The target was a DUF596 domain-containing protein from Pseudomonas, possibly just one domain of it: MNVDFLCSTILSSSFGLSMGSIWQHLSMELCKLETGNEERTAIFLEVLRRLMLGGHLKLGSNGKFLSGDVDEQIDALRSAWPICPEEDDLDGFGFWFLTTAPAGVVWLTAEGQEVWT

The starting design was a 93-residue helical minibinder: MSKAEKKVEKRKKRLRKVIKEQVENGKDLKEAKENLKDLHRFFVEWLAIPYYLAVKNGASDKELEEILKEIVELAEAFEEFAEEFLEEFEKEQ

Predicted complex (target, then binder):
Amino acid sequence: MNVDFLCSTILSSSFGLSMGSIWQHLSMELCKLETGNEERTAIFLEVLRRLMLGGHLKLGSNGKFLSGDVDEQIDALRSAWPICPEEDDLDGFGFWFLTTAPAGVVWLTAEGQEVWT
Amino acid sequence: MSKAEKKVEKRKKRLRKVIKEQVENGKDLKEAKENLKDLHRFFVEWLAIPYYLAVKNGASDKELEEILKEIVELAEAFEEFAEEFLEEFEKEQ
């Protein structure tokens, strides 16, 4: 799996959309492969990490960005990840991203504008 | 029941649970309705992504019709569940 390809595809197709929409888009790209849920989660977090390092998005909630460097913020998502993702909203609508996730995505335009989701 | 029908029924069950929770988290009817507005915005976005991506990937008319059928069924379920739980919430206030 080429993570650089996934990053560029997500950036072109999901800019301005929520973290749950990024997850759904990634899941649809990966449905052609027999990836387990743990592998899908790892790929998702790596895509987010690369997009953050590339200056395309940050993580935030309620008008405040998460503290810490990129890896610490990704670790916060990993630590809060649902216990049973196959039966949770992550396989369906992904309501975890709306109701329980510690942060959402804030997209950054080339002009530095923040697009809160 | 087909695979597609089983998938939609599973999604409807989860949707019902989440709608109930969002209504019950409201302190009053106004907040319960605002919670559902937030959920509805997310729900619409979530439903639109599979259709959007199918179009970009050159899906056949038949494939697009199947996606739209799921969207309609889930949207109708949202309205039904929202009405049900808001009415129950109002009676308990």

The site comprised two stretches of the target, roughly Leu17 to Met28 and Glu86 to Thr99. The binder's second helix spanned both, with Trp46 in the middle, while its first helix met the target's Asp89, Phe93 and Phe95. All structures and outcomes here were computed, and none was tested experimentally.

## Round 1: Leu15 and Leu39

Under Leu15 to Arg and Leu39 to Lys, the interface was predicted to weaken. Both leucines had rested against the target's Phe95, and the variant could not be placed reliably. Crowding an aromatic patch with positive charges probably cost hydrophobic contact. The starting design remained the baseline.

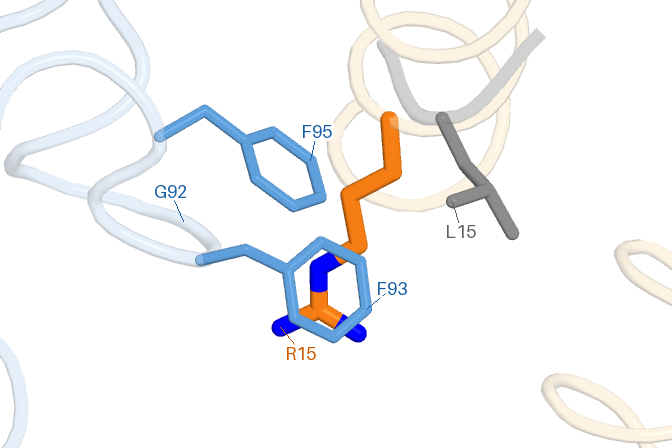
Leu15 to Arg, overlaid on the earlier pose near Gly92, Phe93 and Phe95, with the old side chain gray, the new one orange and target residues blue. In every panel, a dashed line is a polar contact in that particular model; some don't hold up in repeat predictions, and the text doesn't count them.

## Round 2: Leu47 and Glu63

With Leu47 to Asp and Glu63 to Lys, the predicted interaction was reinforced. Position 47 only grazed the target's Phe93 before and after, and position 63 stayed off the interface. Elsewhere, Arg11 gained a hydrogen bond to the backbone of target Gly92, and Arg14 and Leu15 settled against Phe93, suggesting an indirect effect. Both substitutions entered the baseline.

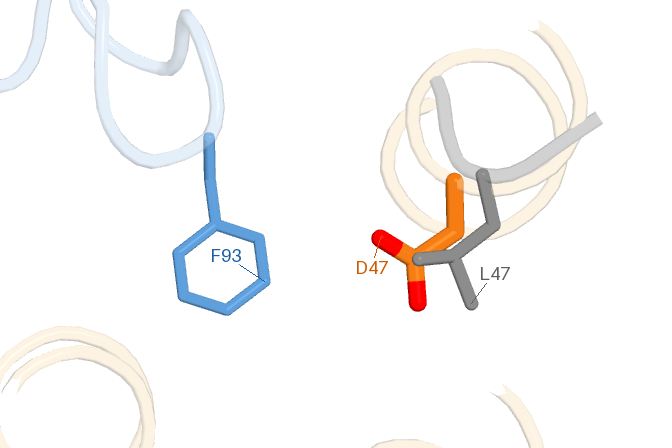
Leu47 to Asp beside target Phe93.

## Round 3: Phe43 and Leu53

Phe43 to Leu with Leu53 to Ile appeared beneficial to predicted binding. Position 43, in the second helix, still touched target Phe93, and position 53, farther along, still touched target His25 and Met28. Hydrophobic side chains of a different shape may have fitted better, though the unchanged partners left that open. Both were carried forward.

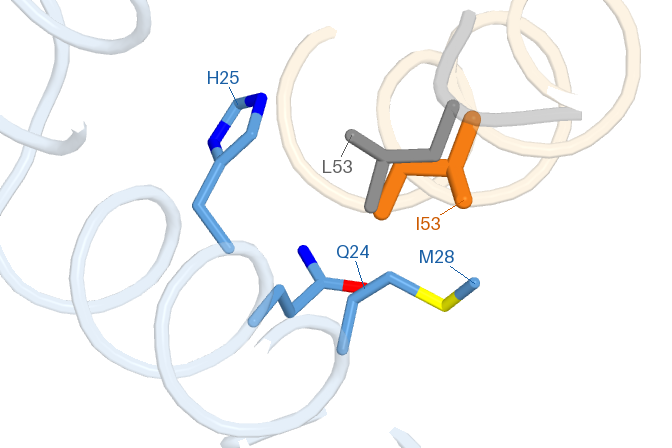
Leu53 to Ile near target Gln24, His25 and Met28.

## Round 4: Arg11 and Ile49

Under Arg11 to Phe and Ile49 to Thr, the modelled interface became weaker. Phe11 lay against the target's Asp88, Gly92 and Phe93 but lacked arginine's hydrogen bond to Gly92. Thr49 hydrogen-bonded to target Ser21 and Gln24 while giving up His25, and Arg14 left Phe93. The new contacts apparently did not repay the losses, and the baseline stood.

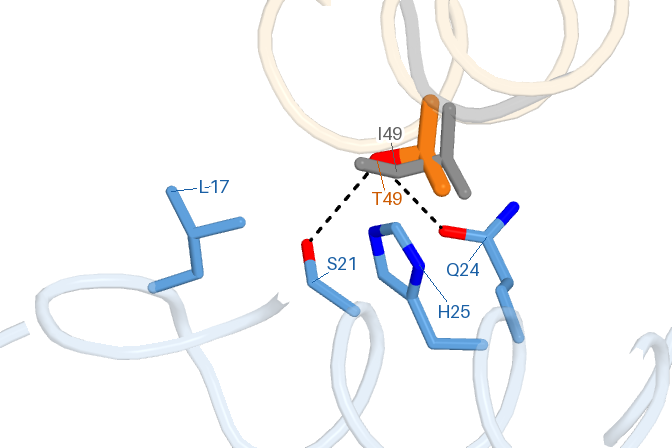
Ile49 to Thr near target Leu17, Ser21, Gln24 and His25.

## Round 5: Trp46 and Ala75

With Trp46 to Lys and Ala75 to Ile, the predicted interaction was severely undermined. Trp46 had nestled among the target's Gly20, Gln24, Leu90 to Gly94 and Phe97, hydrogen-bonding to the Gly92 backbone, whereas Ala75 had no regular partner. No dependable pose emerged, plausibly because a thin, charged lysine could not replace the broad ring. Neither substitution was kept.

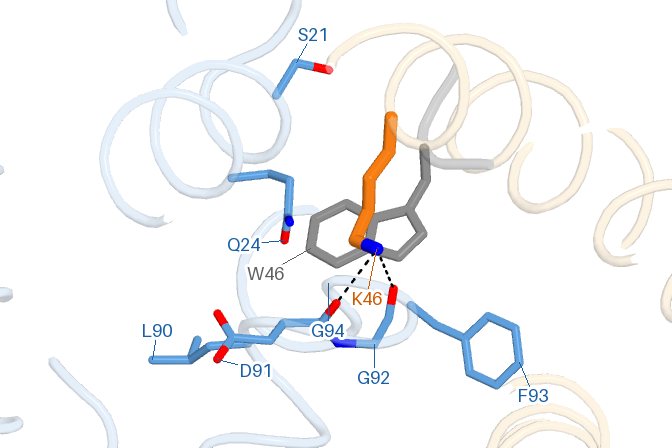
Trp46 to Lys near target Gln24 and Leu90 to Gly94.

## Round 6: Arg11 and Val18

Arg11 to Met with Val18 to Asn appeared highly detrimental to predicted binding. Methionine could not supply arginine's hydrogen bond to target Gly92, and asparagine put a polar group where valine had covered target Phe95. Either might have loosened the first helix's hold. The binder's position became uncertain, and the pair was dropped.

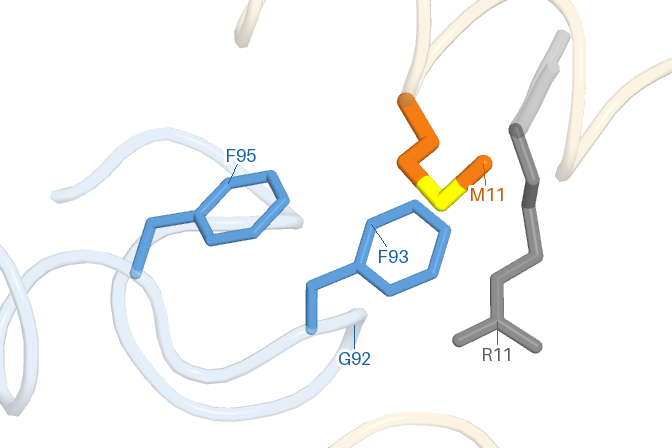
Arg11 to Met, overlaid on the earlier pose near target Gly92, Phe93 and Phe95.

## Round 7: Leu43 and Ile49

Under Leu43 to Val and Ile49 to His, the computed interface became much weaker. Val43 still reached target Phe93. His49 kept the target's Ser21 and Gln24, traded His25 for Leu17, and hydrogen-bonded to the Ser21 backbone. These contacts did not explain so large a decline, and the baseline was retained.

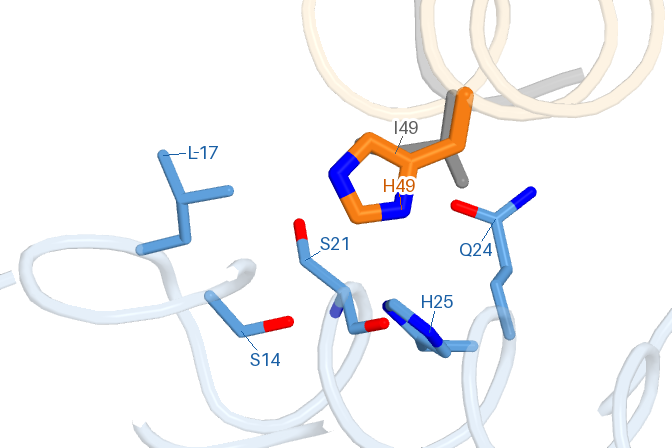
Ile49 to His near target Leu17, Ser21, Gln24 and His25.

## Round 8: Leu15 and Trp46

Leu15 to Phe and Trp46 to Val badly undermined the predicted interaction. Phe15 lost leucine's contact with target Phe93, and Val46 reached only target Gln24. The binder shifted, bringing Ile49 and Pro50 onto target Met28 but breaking Arg11's hydrogen bond. Hydrophobicity without tryptophan's size seemed insufficient at 46, and the variant was discarded.

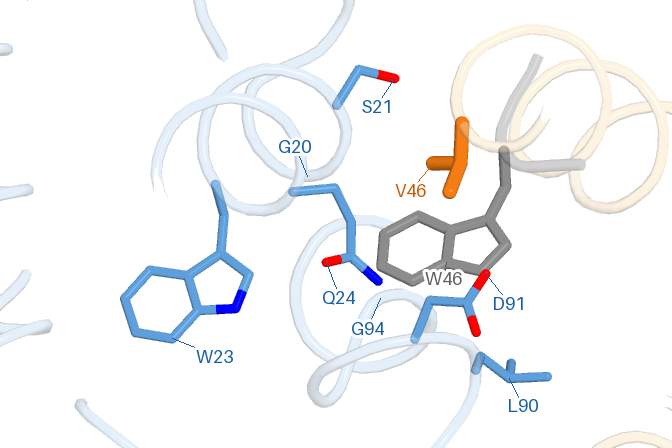
Trp46 to Val near target Gly20, Gln24, Leu90 and Gly94.

## Round 9: Arg11 and Trp46

Arg11 to Val with Trp46 to Ser looked very harmful to predicted binding. Both original side chains had touched target Phe93 and hydrogen-bonded to the Gly92 backbone. Their short replacements probably could reach neither, and the complex had no trustworthy arrangement. The baseline held.

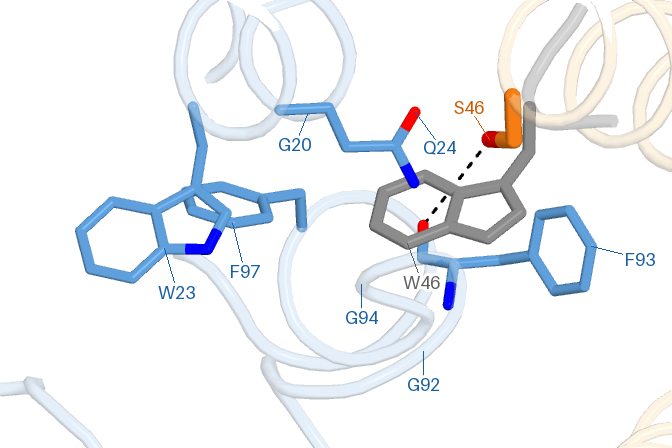
Trp46 to Ser near target Gly20, Gln24 and Gly92 to Gly94.

## Round 10: Trp46, Ile49 and Leu74

Under Trp46 to Lys, Ile49 to Val and Leu74 to Phe, the interface was expected to be far weaker. Ile49 had touched the target's Ser21, Gln24 and His25, and Leu74 had reached Phe93 from the third helix. As with the earlier Lys46 variant, no reliable pose was found, so this said little about the other substitutions. None was adopted.

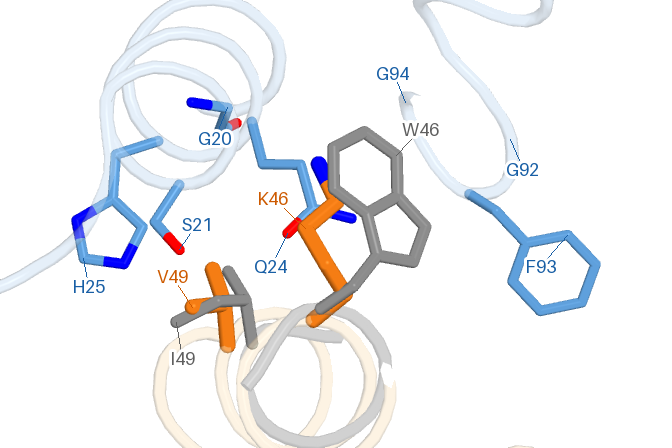
Trp46 to Lys and Ile49 to Val near target Ser21, Gln24, His25 and Phe93.

## Round 11: Lys10, Leu15 and Phe42

With Lys10 to Gln, Leu15 to Gly and Phe42 to Leu, the modelled interaction suffered heavily. Lys10 had formed a salt bridge with target Glu87, Leu15 had touched Phe93, and Phe42 had covered Gly94, Phe97 and Leu98. Losing charge and hydrophobic bulk, with a helix-loosening glycine added, may explain the unresolved pose. All were rejected.

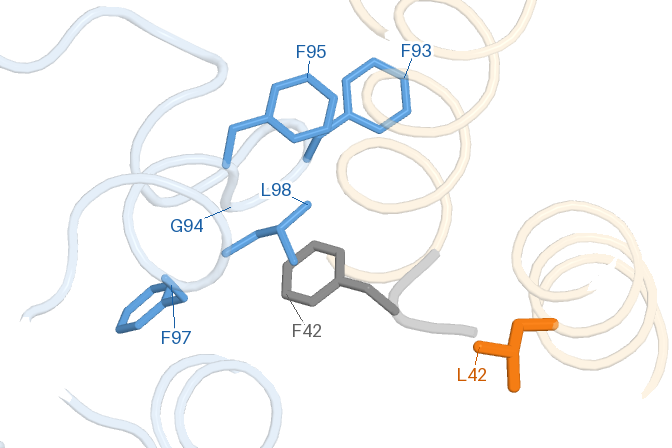
Phe42 to Leu, overlaid on the earlier pose near target Gly94, Phe97 and Leu98.

## Round 12: Arg11 and Ile49

Arg11 to Met with Ile49 to Asp appeared strongly detrimental to predicted binding. Beyond removing the hydrogen bond to target Gly92, this put a charge where isoleucine had lain against the target's Ser21, Gln24 and His25, probably at a desolvation cost. The docking was uncertain, and the baseline stayed.

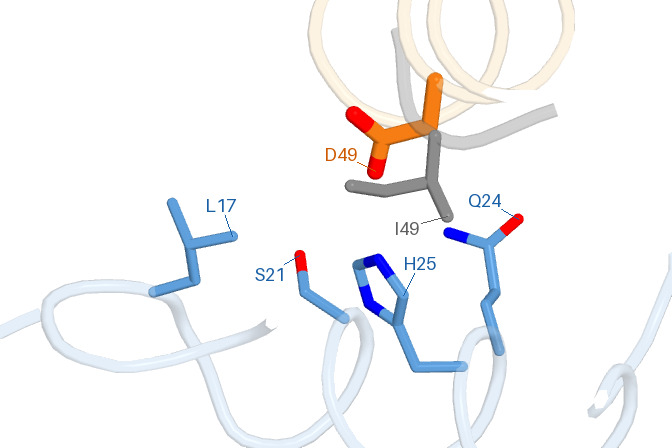
Ile49 to Asp, overlaid on the earlier pose near target Ser21, Gln24 and His25.

## Round 13: Leu39 and Ile53

Under Leu39 to Gly and Ile53 to Gln, the predicted interface weakened sharply. Gly39 hardly reached target Leu98, which leucine had covered. Gln53 kept target Met28 and swapped packing against His25 for a hydrogen bond. Lys56 gained a salt bridge to target Glu29, but Arg11 and Arg14 lost contacts. Polar gains apparently could not offset the losses, so neither substitution was kept.

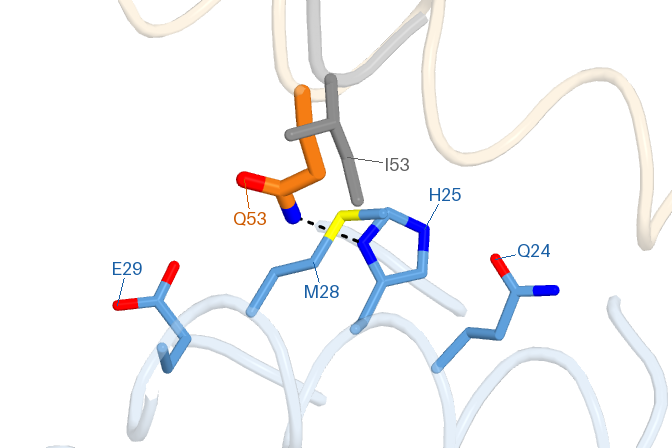
Ile53 to Gln near target Gln24, His25, Met28 and Glu29.

## Round 14: Trp46 and Tyr52

Trp46 to Arg and Tyr52 to Leu greatly undermined the computed interaction. Tyr52 had only brushed target His25, making the central tryptophan the likelier loss. Arginine is flat-ended and donates hydrogen bonds, but it is charged and lacks indole's broad nonpolar face. No convincing pose resulted, and the baseline was unchanged.

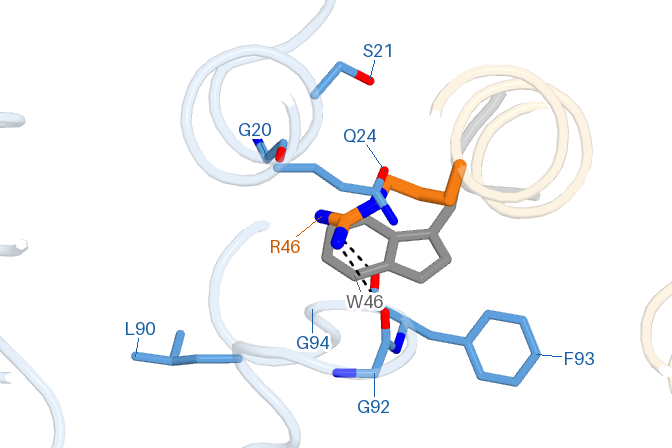
Trp46 to Arg near target Gly20, Gln24, Gly92 and Phe93.

## Round 15: Glu45 and Leu74

Glu45 to Gln with Leu74 to Phe seemed very damaging to predicted binding. Gln45 kept glutamate's contact with target Leu17 and hydrogen bonds to Ser18, but lost the bond to Ser21. Phe74 still touched target Phe93. A carboxylate may suit those serines better, though the bulkier Phe74 could also have been responsible. Both were dropped.

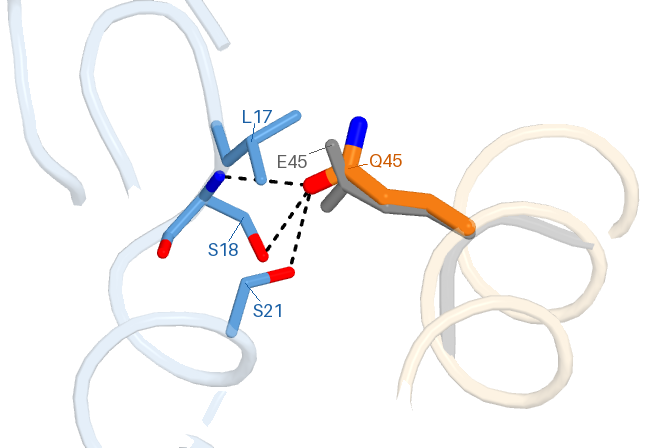
Glu45 to Gln near target Leu17, Ser18 and Ser21.

## Round 16: Arg14, Ile53 and Ile67

Under Arg14 to Lys, Ile53 to Leu and Ile67 to Lys, the modelled interface became far weaker. Lys14 retained the target's Asp89 and Phe93 but lost Phe95 and the Asp88 salt bridge, perhaps for lack of arginine's broad guanidinium. Leu53 kept the same partners. Position 67 stayed off the interface, though a charge there might have disturbed the fold. The baseline remained.

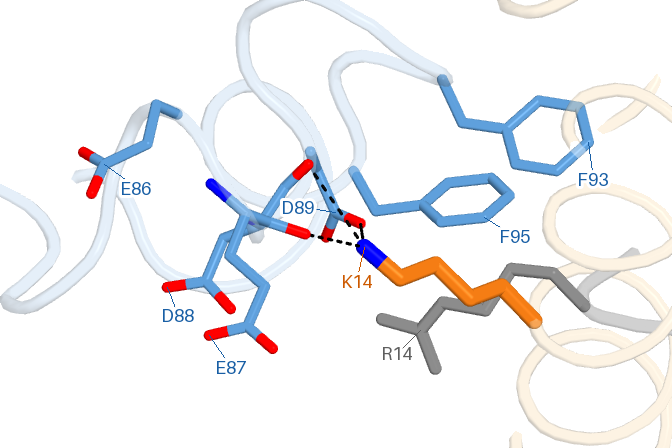
Arg14 to Lys near target Asp88, Asp89, Phe93 and Phe95.

## Round 17: Asn35, Ile49 and Pro50

With Asn35 to Tyr, Ile49 to Val and Pro50 to Ser, the predicted interaction was reinforced. Position 35 stayed clear of the target, Val49 kept Gln24 and His25 but released Ser21, and position 50 still only skimmed Gln24. Leu43 gained target Phe95 and Ile53 gained Gln24, while Arg14 lost Phe93 and its Asp88 salt bridge. Removing a mid-helix proline may have improved the fit, but no substitution was tested alone. All three joined the baseline.

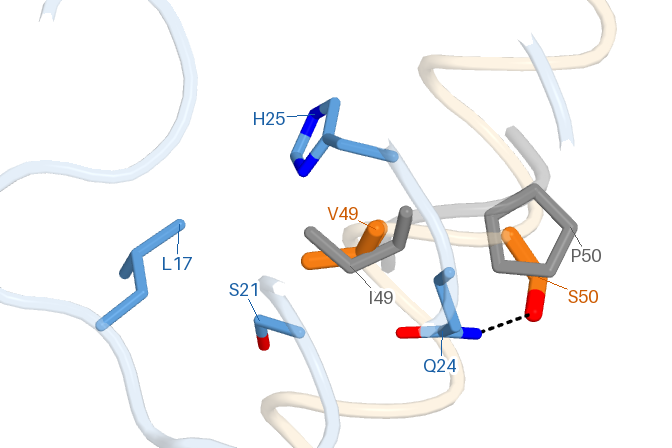
Ile49 to Val and Pro50 to Ser near target Ser21, Gln24 and His25.

## Round 18: Glu45 and Ile53

Glu45 to Phe with Ile53 to Met appeared highly detrimental to predicted binding. Neither new residue held a stable contact, so the links to target Leu17, Ser18, Ser21, Gln24 and Met28 from these positions disappeared. The binder shifted, and Leu43 left target Phe93 and Phe95. Phenylalanine's inability to hydrogen-bond to the serines probably contributed. The pair was discarded.

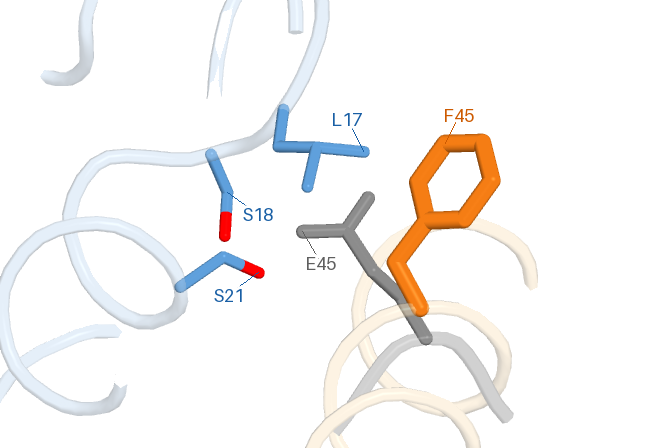
Glu45 to Phe near target Leu17, Ser18 and Ser21.

## What the target wanted

The best design came from round 17 and had a confidently modelled interface, predicted to be far better than the start: MSKAEKKVEKRKKRLRKVIKEQVENGKDLKEAKEYLKDLHRFLVEWDAVSYYIAVKNGASDKKLEEILKEIVELAEAFEEFAEEFLEEFEKEQ

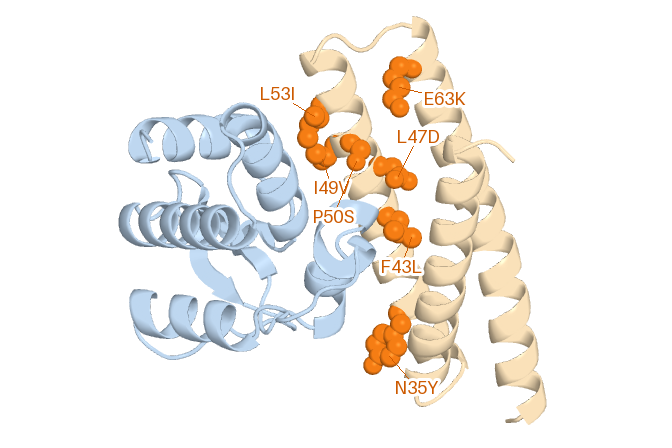
The final complex, with the target pale blue, the binder pale orange and side chains that differ from the start as orange spheres.

The predictions favored Trp46 at the center, lying against the target's Gly20, Gln24 and Leu90 to Gly94 and hydrogen-bonding to the Gly92 backbone. Around it they favored hydrophobic binder residues: Val18, Leu43 and Leu74 on target Phe93 and Phe95, Leu39 and Phe42 toward Leu98, and compact, branched Val49 and Ile53 along Gln24, His25 and Met28.

The preferred polar anchors were Glu45 for target Ser18 and Ser21, Arg11 for the Gly92 backbone, and Arg14 for Asp89. Substitutions always came in groups, so these individual preferences remained inferences.

The predictions argued against replacing Trp46 or those anchors, and against putting charges, polar groups or glycine at the hydrophobic contacts, even where new hydrogen bonds formed. The predicted gains came from variants that kept the anchors and made conservative hydrophobic swaps or changed residues with little direct target contact.